# An antibody Fv against a MarR-family regulator from Micrococcales

A histidine at the end of a helix marked this site on a DNA-binding transcriptional regulator of the MarR family from Micrococcales. Both chains of the starting antibody Fv reached it. All structures and outcomes described here are computational predictions, and none was tested experimentally.

Target sequence: MAANRPIGFWLRLVDGLINEQFDATVEEHGVTRRQWQIMNVLAEAPATAAELNESLKPFFTQTAEESSAEHLDELLESNWITDDDGKYSLTELGRKSLTLLGDVVDRNRKQVTEGVSDREYEATLDVLQRMARNLGWEG

Starting Fv: VH: EVQLQQSGPELVKPGASVKVSCKASGYTFTDAIIYWVKQNHGESLEWIAYIVPESGSSFYNQKFQGKATVTLDKSSSTAFMHLNSLTSEDSAVYYCARSDNLLGFWGQGTLVTVSA VL: QAVVTQESALTTSPGETVTLTCRSSTGRVTSRFAANWVQEKPDHLFSGLIGVRNKRNPGVPARFSGSLTGDKAVLTITGAQTEDEAIYFCALNHFSQWVFGGGTKLTVL

Predicted complex (target, then binder):
Amino acid sequence: MAANRPIGFWLRLVDGLINEQFDATVEEHGVTRRQWQIMNVLAEAPATAAELNESLKPFFTQTAEESSAEHLDELLESNWITDDDGKYSLTELGRKSLTLLGDVVDRNRKQVTEGVSDREYEATLDVLQRMARNLGWEG
Amino acid sequence: EVQLQQSGPELVKPGASVKVSCKASGYTFTDAIIYWVKQNHGESLEWIAYIVPESGSSFYNQKFQGKATVTLDKSSSTAFMHLNSLTSEDSAVYYCARSDNLLGFWGQGTLVTVSA
Amino acid sequence: QAVVTQESALTTSPGETVTLTCRSSTGRVTSRFAANWVQEKPDHLFSGLIGVRNKRNPGVPARFSGSLTGDKAVLTITGAQTEDEAIYFCALNHFSQWVFGGGTKLTVL
Repeated sequence: MAANRPIGFWLRLVDGLINEQFDATVEEHGVTRRQWQIMNVLAEAPATAAELNESLKPFFTQTAEESSAEHLDELLESNWITDDDGKYSLTELGRKSLTLLGDVVDRNRKQVTEGVSDREYEATLDVLQRMARNLGWEG
Repeated sequence: EVQLQQSGPELVKPGASVKVSCKASGYTFTDAIIYWVKQNHGESLEWIAYIVPESGSSFYNQKFQGKATVTLDKSSSTAFMHLNSLTSEDSAVYYCARSDNLLGFWGQGTLVTVSA
Repeated sequence: QAVVTQESALTTSPGETVTLTCRSSTGRVTSRFAANWVQEKPDHLFSGLIGVRNKRNPGVPARFSGSLTGDKAVLTITGAQTEDEAIYFCALNHFSQWVFGGGTKLTVL
């Protein structure tokens, strides 16, 4: 029946909606998803452009229009990061801004689970992990 | 429904301080960011700061760094803005607004007049 | 030091389509600019119309729509009504720094 969809449909729909909401959230603060990713990598340690590209490689799409270089230039201009002879790091402003963005992102997560109990949420995670293991995930 | 009720008008002398309150109702206080905005005599708007009620984290327009301090009290669902060392340039109407797809709901404004 | 520029005043008539524009002096207008439109009606009655990704806020009439065209944000009122007479501010956000335009005073005659 058209009213019943398989689990793959719901997984794709929910993941897509979560990503759209996340993108809208960081865009409200004038930040791209790639810039959010760059800042999170730099929060752990300073990195070169090559190291950033390697760390972010799993998130690359097939679009060749967005490179880390353009995003880095904007982050430098905003004074959220600094460049020390090719090694980027967060400024004090960048760290405070990342913390604030993290708080905003966490609030969005609350909205996704509105009307969903903690027990339901944890059960859903458990079920998905078991399905992933049945399909060969080693986590 | 959603309401942001601000404290009443303030008439103060130069050098004084003022504390504007913004009491939220009609929604869960921690669900939305509170923004503070200044409206100058020429009707221009300037963003001052915002505060995340869940964490208490705040972020300021650099122009207002040191002039304004934003705080909140979760138990009363109230946000506050403290303005210090007032001058005639601080005479304006000040608003709180909550984010609901950004700046969706605004308080009624608080007139601050700084006069010798 | 971005400056956000809007038309100072526009006049339209009931039933007409009117467009308001909003530009940044930096020229950096992309999907990541969180262009927001706010309406001020008489006696400091402010309400948000359009937020990020040009989504209308709840309760905003369908005649209000937002778009992003090159280096500018556009607010379109399709079939203006007399109650649409107001001041319209746009706001752009770049790295958590909000900048408001000067506002457009719309007169509906």

Numbering runs sequentially along each chain. Antibody residues carry the prefix H: (heavy) or L: (light), and target residues carry none, so the central histidine is H29. Each mutant was built on and compared with the template, the best design up to that point.

## CDR-L3 and the polar rim

The predicted binding outcome for L:F95P, with the template as the point of comparison, was a loss. L:F95, in CDR-L3, had formed a backbone hydrogen bond with H29 and rested its ring among V31, Q35, E74, L75, S78 and W80. The mutant could not be placed reliably on the target. Proline lacks both an aromatic ring and a backbone NH, and it constrains the loop, any of which may have mattered.

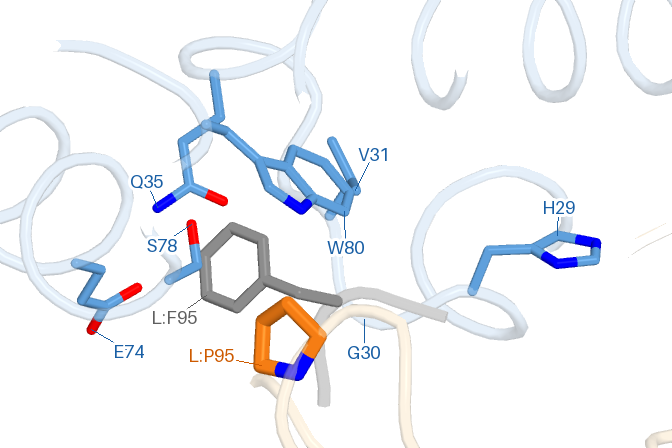
L:F95P near H29, Q35, S78 and W80, with the old side chain in gray, the new one in orange and target residues in blue. Dashes in these pictures mark polar contacts in a single prediction; the text counts only contacts that most of the models share.

H:S55Y kept predicted binding steady. The CDR-H2 serine had hydrogen-bonded to D103, whereas tyrosine lay against D103 and D106 and hydrogen-bonded to K110. One polar interaction apparently substituted for another, and the template was retained.

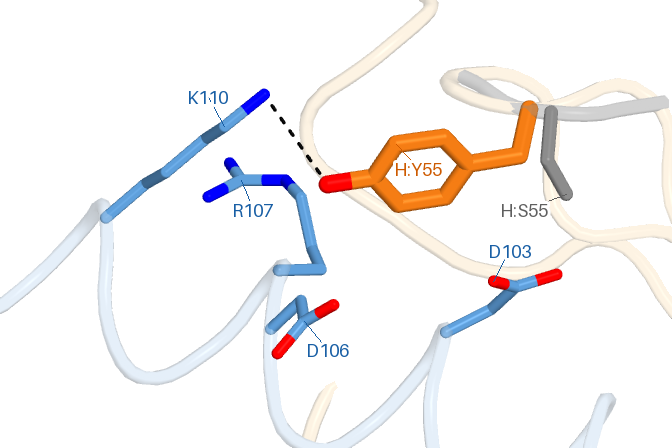
H:S55Y beside D103, D106, R107 and K110.

The L:R32H mutant was probably indistinguishable from the template in predicted binding. Histidine at this CDR-L1 position gave up the salt bridge to E74, stayed against T32 and reached E27, while L:N93 gained contact with G30. The salt bridge thus seemed replaceable, but the mutation was not adopted.

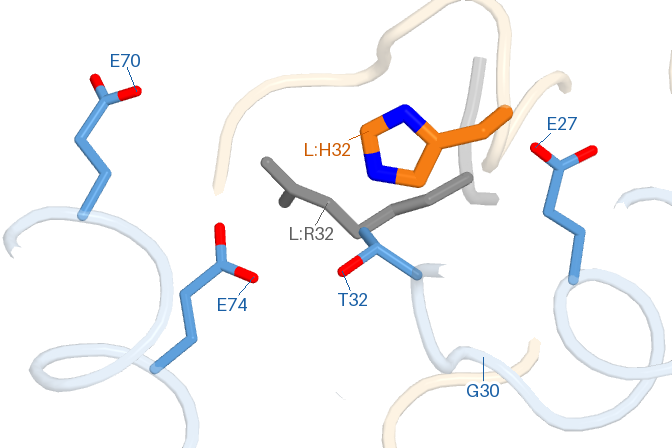
L:R32H with E27, G30, T32, E70 and E74.

## The heavy-chain loops and the acidic helix

H:A32N + H:F59K + H:S99I + L:R32H was predicted to be a setback for binding. No dependable model of the complex emerged. Since L:R32H had been neutral alone, suspicion fell on the heavy-chain mutations. H:A32 and H:S99 had no stable target contacts, but H:F59 had covered L93, S97 and L100, a largely nonpolar patch that would poorly suit a charged lysine. Its role was not tested separately.

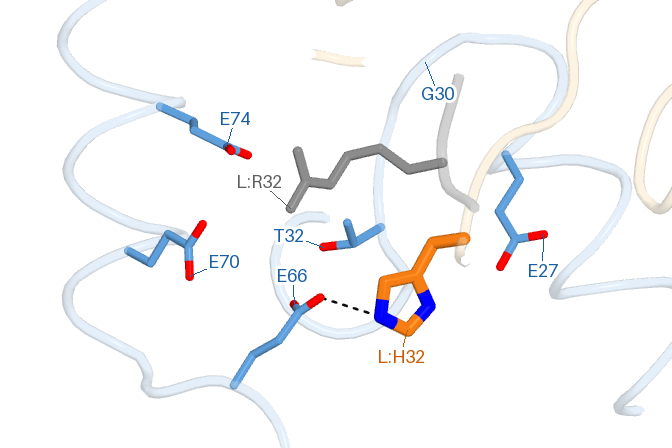
L:R32H in the combined mutant, with E27, T32, E66, E70 and E74.

Next to the template, H:D31Y + L:N93H + L:F95V was predicted to bind worse. Its position on the target was uncertain. H:D31 had only grazed R107 and Q111, whereas L:N93 had lain against E28 and H29 and hydrogen-bonded to the E28 backbone. A short, branched valine could plausibly not fill the pocket occupied by L:F95, although either accompanying mutation may have contributed.

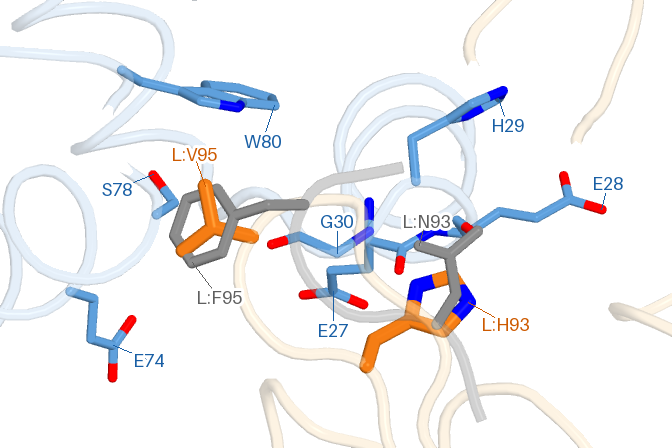
L:F95V and L:N93H near E28, H29, E74, S78 and W80.

For L:S31R, the predicted outcome was a wash. Serine had scarcely reached E27, and arginine lay along it and formed a salt bridge. However, contacts of H:I33 with V104 and of L:N93 with E28 disappeared, perhaps cancelling the benefit. The starting design remained the template.

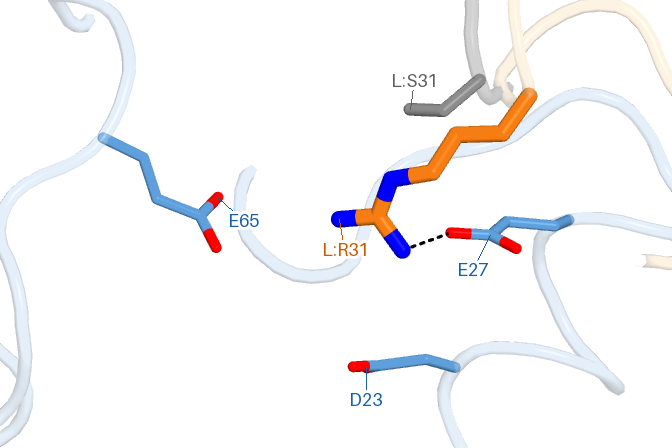
L:S31R with D23, E27 and E65.

H:I33W + H:L102Q + L:V52R lowered predicted binding. Tryptophan at H:33 met H29 instead of V104, and H:102 remained at the fringe of E28. In CDR-L2, L:V52 had sat against A24 and E28, but arginine kept only A24 and formed no salt bridge despite the nearby acids. The H:E54–K110 and L:R53–D23 salt bridges were lost, as was the contact of L:A34 with E28, suggesting that the bulkier residues shifted the Fv.

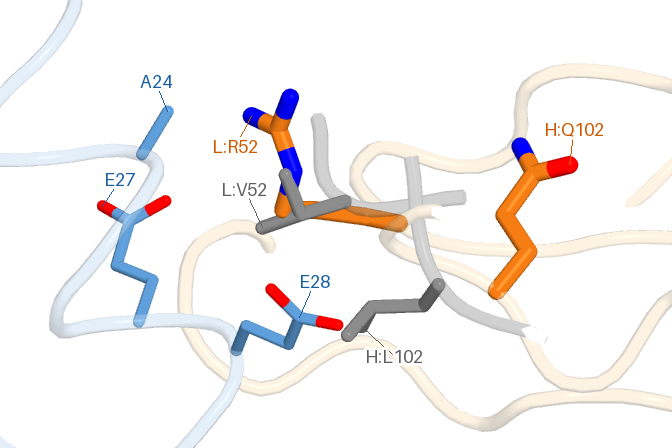
L:V52R and H:L102Q near A24, E27 and E28.

H:Y50W + H:S57W + L:R32T was predicted to bind more loosely than the template. The mutant yielded no trustworthy binding geometry. It removed the side chains that had hydrogen-bonded to H29 (H:Y50) and D103 (H:S57) and formed a salt bridge with E74 (L:R32). The tryptophans may also have crowded CDR-H2, but these effects could not be separated.

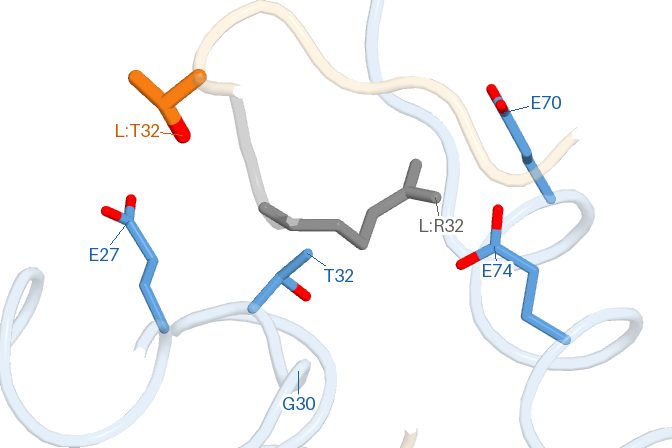
L:R32T, with the mutant overlaid on the earlier design's pose, beside E27, T32, E70 and E74.

## The W80 pocket and the L100 helix

L:F95H was predicted to be an improvement in binding. Histidine preserved the backbone bond to H29 and the contacts with V31, E74, L75, S78 and W80. It added hydrogen bonds to Q35 and S78 and a backbone bond to G30, while L:N93 lost contact with E28. The pocket is partly polar, so a flat ring bearing nitrogens plausibly matched it better than phenylalanine did. This mutant became the template.

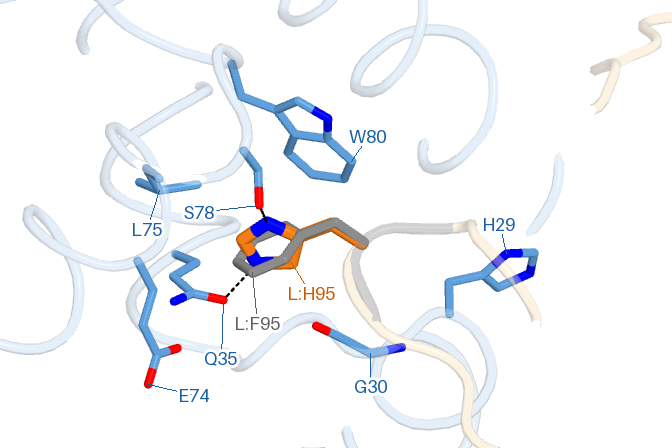
L:F95H among H29, G30, Q35, E74, L75, S78 and W80.

Compared with the new template, H:S55R + H:F59Y + H:D100S + L:F33L was predicted to bind far worse. The complex could not be modelled with confidence. H:S55 had hydrogen-bonded to D103 and H:F59 had rested on S97 and L100, while H:D100 and L:F33 lay only marginally against E28 and E74, respectively. The added hydroxyl at H:59 may have suited its surroundings poorly, but the earlier contacts did not explain so large a loss.

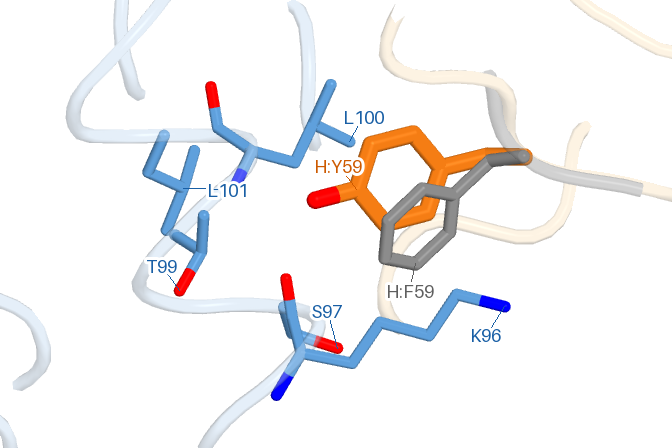
H:F59Y, with the mutant superposed on the earlier design's pose, near K96, S97, T99, L100 and L101.

The predicted outcome for H:V52I + H:S58T + L:S96F was a gain. L:S96 had offered only a backbone bond to H29. Phenylalanine kept that bond and settled among H29, W80, S97, L100 and L101. Isoleucine at H:52 made firm contact with L100 and D103, where valine had merely brushed L100 and V104, and H:58 stayed peripheral to K96. Elsewhere, L:H94 met E74 and H:S55 fitted less closely against D103. Burial of nonpolar surface around L100 was a reasonable explanation, though no mutation was isolated. All three entered the template.

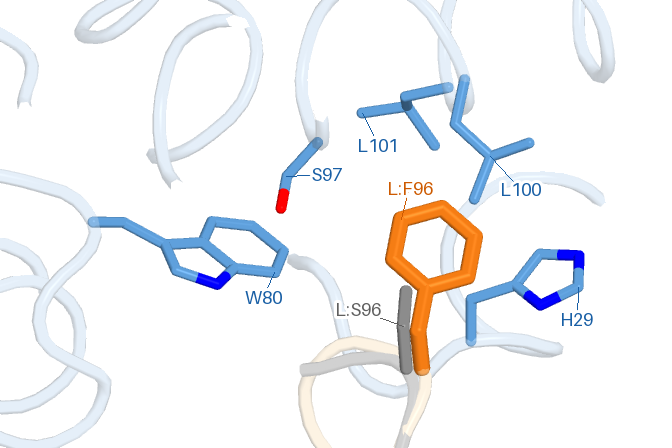
L:S96F with H29, W80, S97, L100 and L101.

H:D31E + H:I33V + H:S55H + L:N93D reduced predicted binding. H:31 lost its backbone bond to R107, and H:33 lost its faint target contacts. Histidine at H:55 kept a hydrogen bond to D103, but H:S57 lost its own. Aspartate at L:93 hydrogen-bonded to H29 and withdrew from E28, possibly through charge repulsion. Nearby, L:R32 exchanged its E70 salt bridge for contacts with E27 and G30, and L:R53 switched from E27 to E28. The new interactions apparently did not repay those lost.

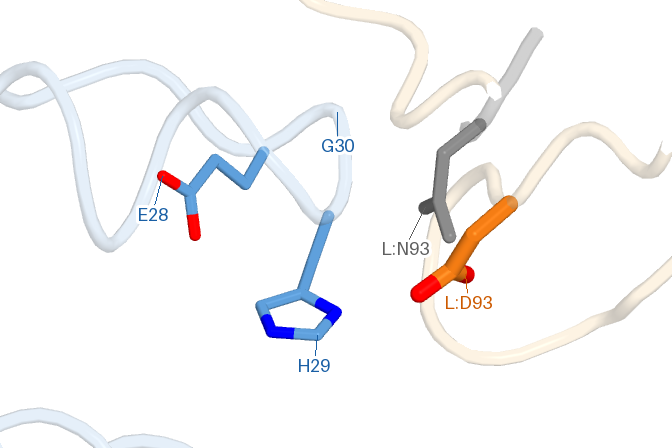
L:N93D beside E28, H29 and G30.

## CDR-H3, CDR-L3 and the surface around E28

H:A32G + H:S57N + H:N101F + L:T30I was predicted to bind more tightly than the template. H:N101, in CDR-H3, had made no lasting contact, whereas phenylalanine lay across A24 and T25 and formed a backbone hydrogen bond to E28. These small helix residues plausibly left room for a ring. H:57 kept its bond to D103, H:32 stayed marginal to R107, and L:30 remained off the target. The contacts pointed to H:N101F without proving its role, and all four mutations were carried forward.

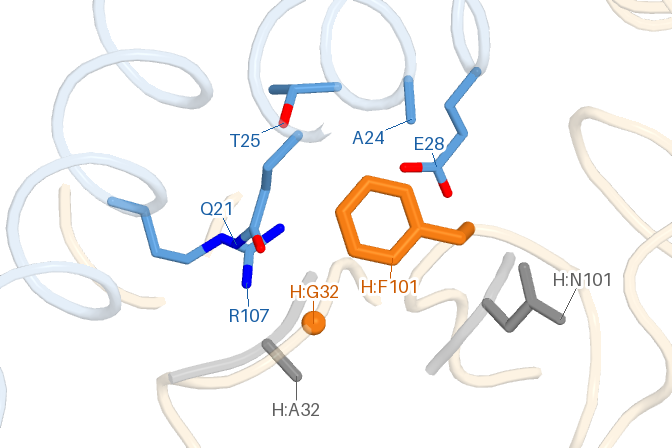
H:N101F and H:A32G with Q21, A24, T25, E28 and R107.

H:S99V + L:H95L + L:F96W was predicted to be a major setback for binding. Valine at H:99 touched E28 but lost the serine's hydrogen bond to it. Leucine at L:95 had backbone bonds to H29 and G30 but lost the bonds to Q35 and S78, retaining only W80 among its pocket contacts. Tryptophan at L:96 kept the phenylalanine's partners except S97. A new L:R28–E70 salt bridge and a contact of L:F33 with V31 apparently could not offset these losses.

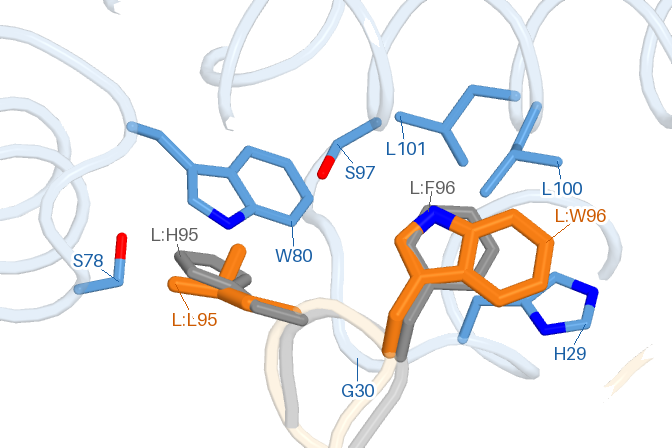
L:H95L and L:F96W near H29, S78, W80, L100 and L101.

Next to the template, H:T58Y + H:D100W + L:N93A was predicted to bind about equally well. Tyrosine at H:58 made closer contact with K96, and L:H95 regained a backbone bond to G30. Against this, tryptophan at H:100 gave up the salt bridge to R107 and found no partner, while alanine at L:93 kept H29 but lost E28. The changes may have balanced, and the template stood.

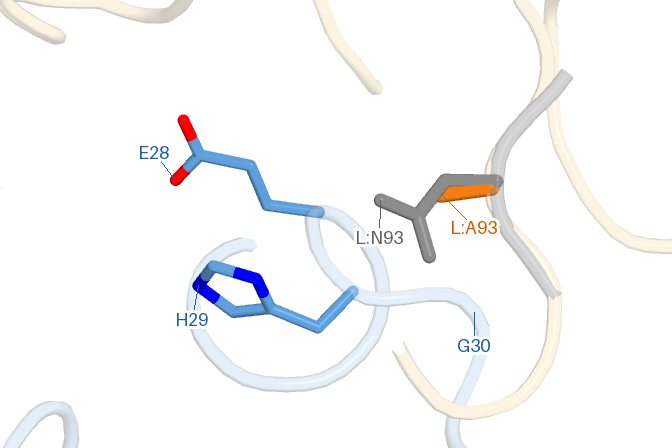
L:N93A with E28, H29 and G30.

For H:G32A + L:F33R + L:H95L + L:F96S, the predicted outcome was a large loss. Leucine at L:95 occupied the pocket this time but lacked hydrogen bonds to Q35 and S78, and its backbone bond moved from H29 to G30. Serine at L:96 kept the H29 backbone bond and touched W80, but left S97, L100 and L101. H:32 still only grazed R107. Arginine at L:33 gave up E27 while gaining hydrogen bonds to G30 and Q35 and a salt bridge to E74; H:Y50 engaged H29, and H:F59 met S97. These additions seemingly could not replace the two CDR-L3 rings.

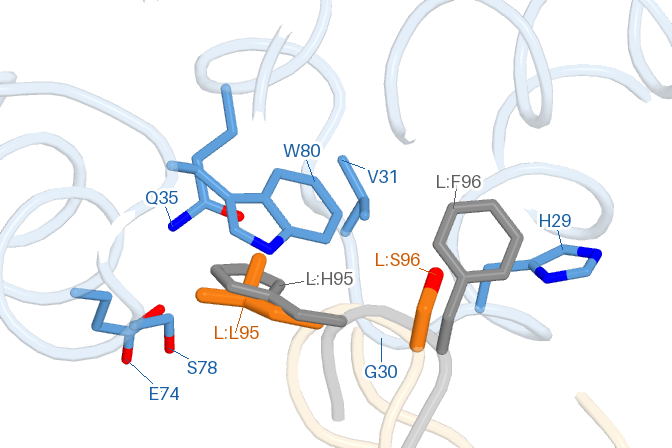
L:H95L and L:F96S near H29, G30, Q35, E74, S78 and W80.

## The assembled interface

The best design carried H:A32G + H:V52I + H:S57N + H:S58T + H:N101F + L:T30I + L:F95H + L:S96F. It was predicted to bind far better than the starting Fv, and its interface was modelled with confidence.

Final Fv: VH: EVQLQQSGPELVKPGASVKVSCKASGYTFTDGIIYWVKQNHGESLEWIAYIIPESGNTFYNQKFQGKATVTLDKSSSTAFMHLNSLTSEDSAVYYCARSDFLLGFWGQGTLVTVSA VL: QAVVTQESALTTSPGETVTLTCRSSTGRVISRFAANWVQEKPDHLFSGLIGVRNKRNPGVPARFSGSLTGDKAVLTITGAQTEDEAIYFCALNHHFQWVFGGGTKLTVL

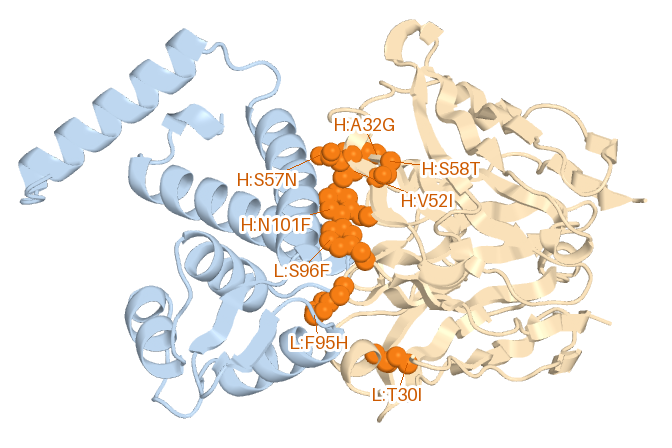
The final complex, with the target in pale blue, the Fv in pale orange and side chains that differ from the start as orange spheres.

## What the target wants from a binder

The predictions favored a CDR-L3 that gripped the H29 backbone and presented two different rings: a polar histidine at L:95 for Q35 and S78, and a nonpolar phenylalanine at L:96 for W80, L100 and L101. Only the histidine's benefit was established by a single mutation. Around this core, the favored design placed H:I52 and H:F59 against L100, and H:F101 over A24 and T25.

At the rim, it paired H:S55 and H:N57 with D103, H:S99 with E28, H:E54 with K110, and H:D100 with R107. Light-chain arginines faced D23, E27, E70 and E74. Adding a salt bridge at L:31 or exchanging one for other contacts at L:32 made little predicted difference.

The predictions argued against proline at L:95. Less certainly, because the evidence came from combined mutations, they also disfavored aliphatic residues there, a return to serine at L:96, more polar replacements for H:F59, aspartate at L:93, and added bulk at H:33, H:50, H:57 or L:52.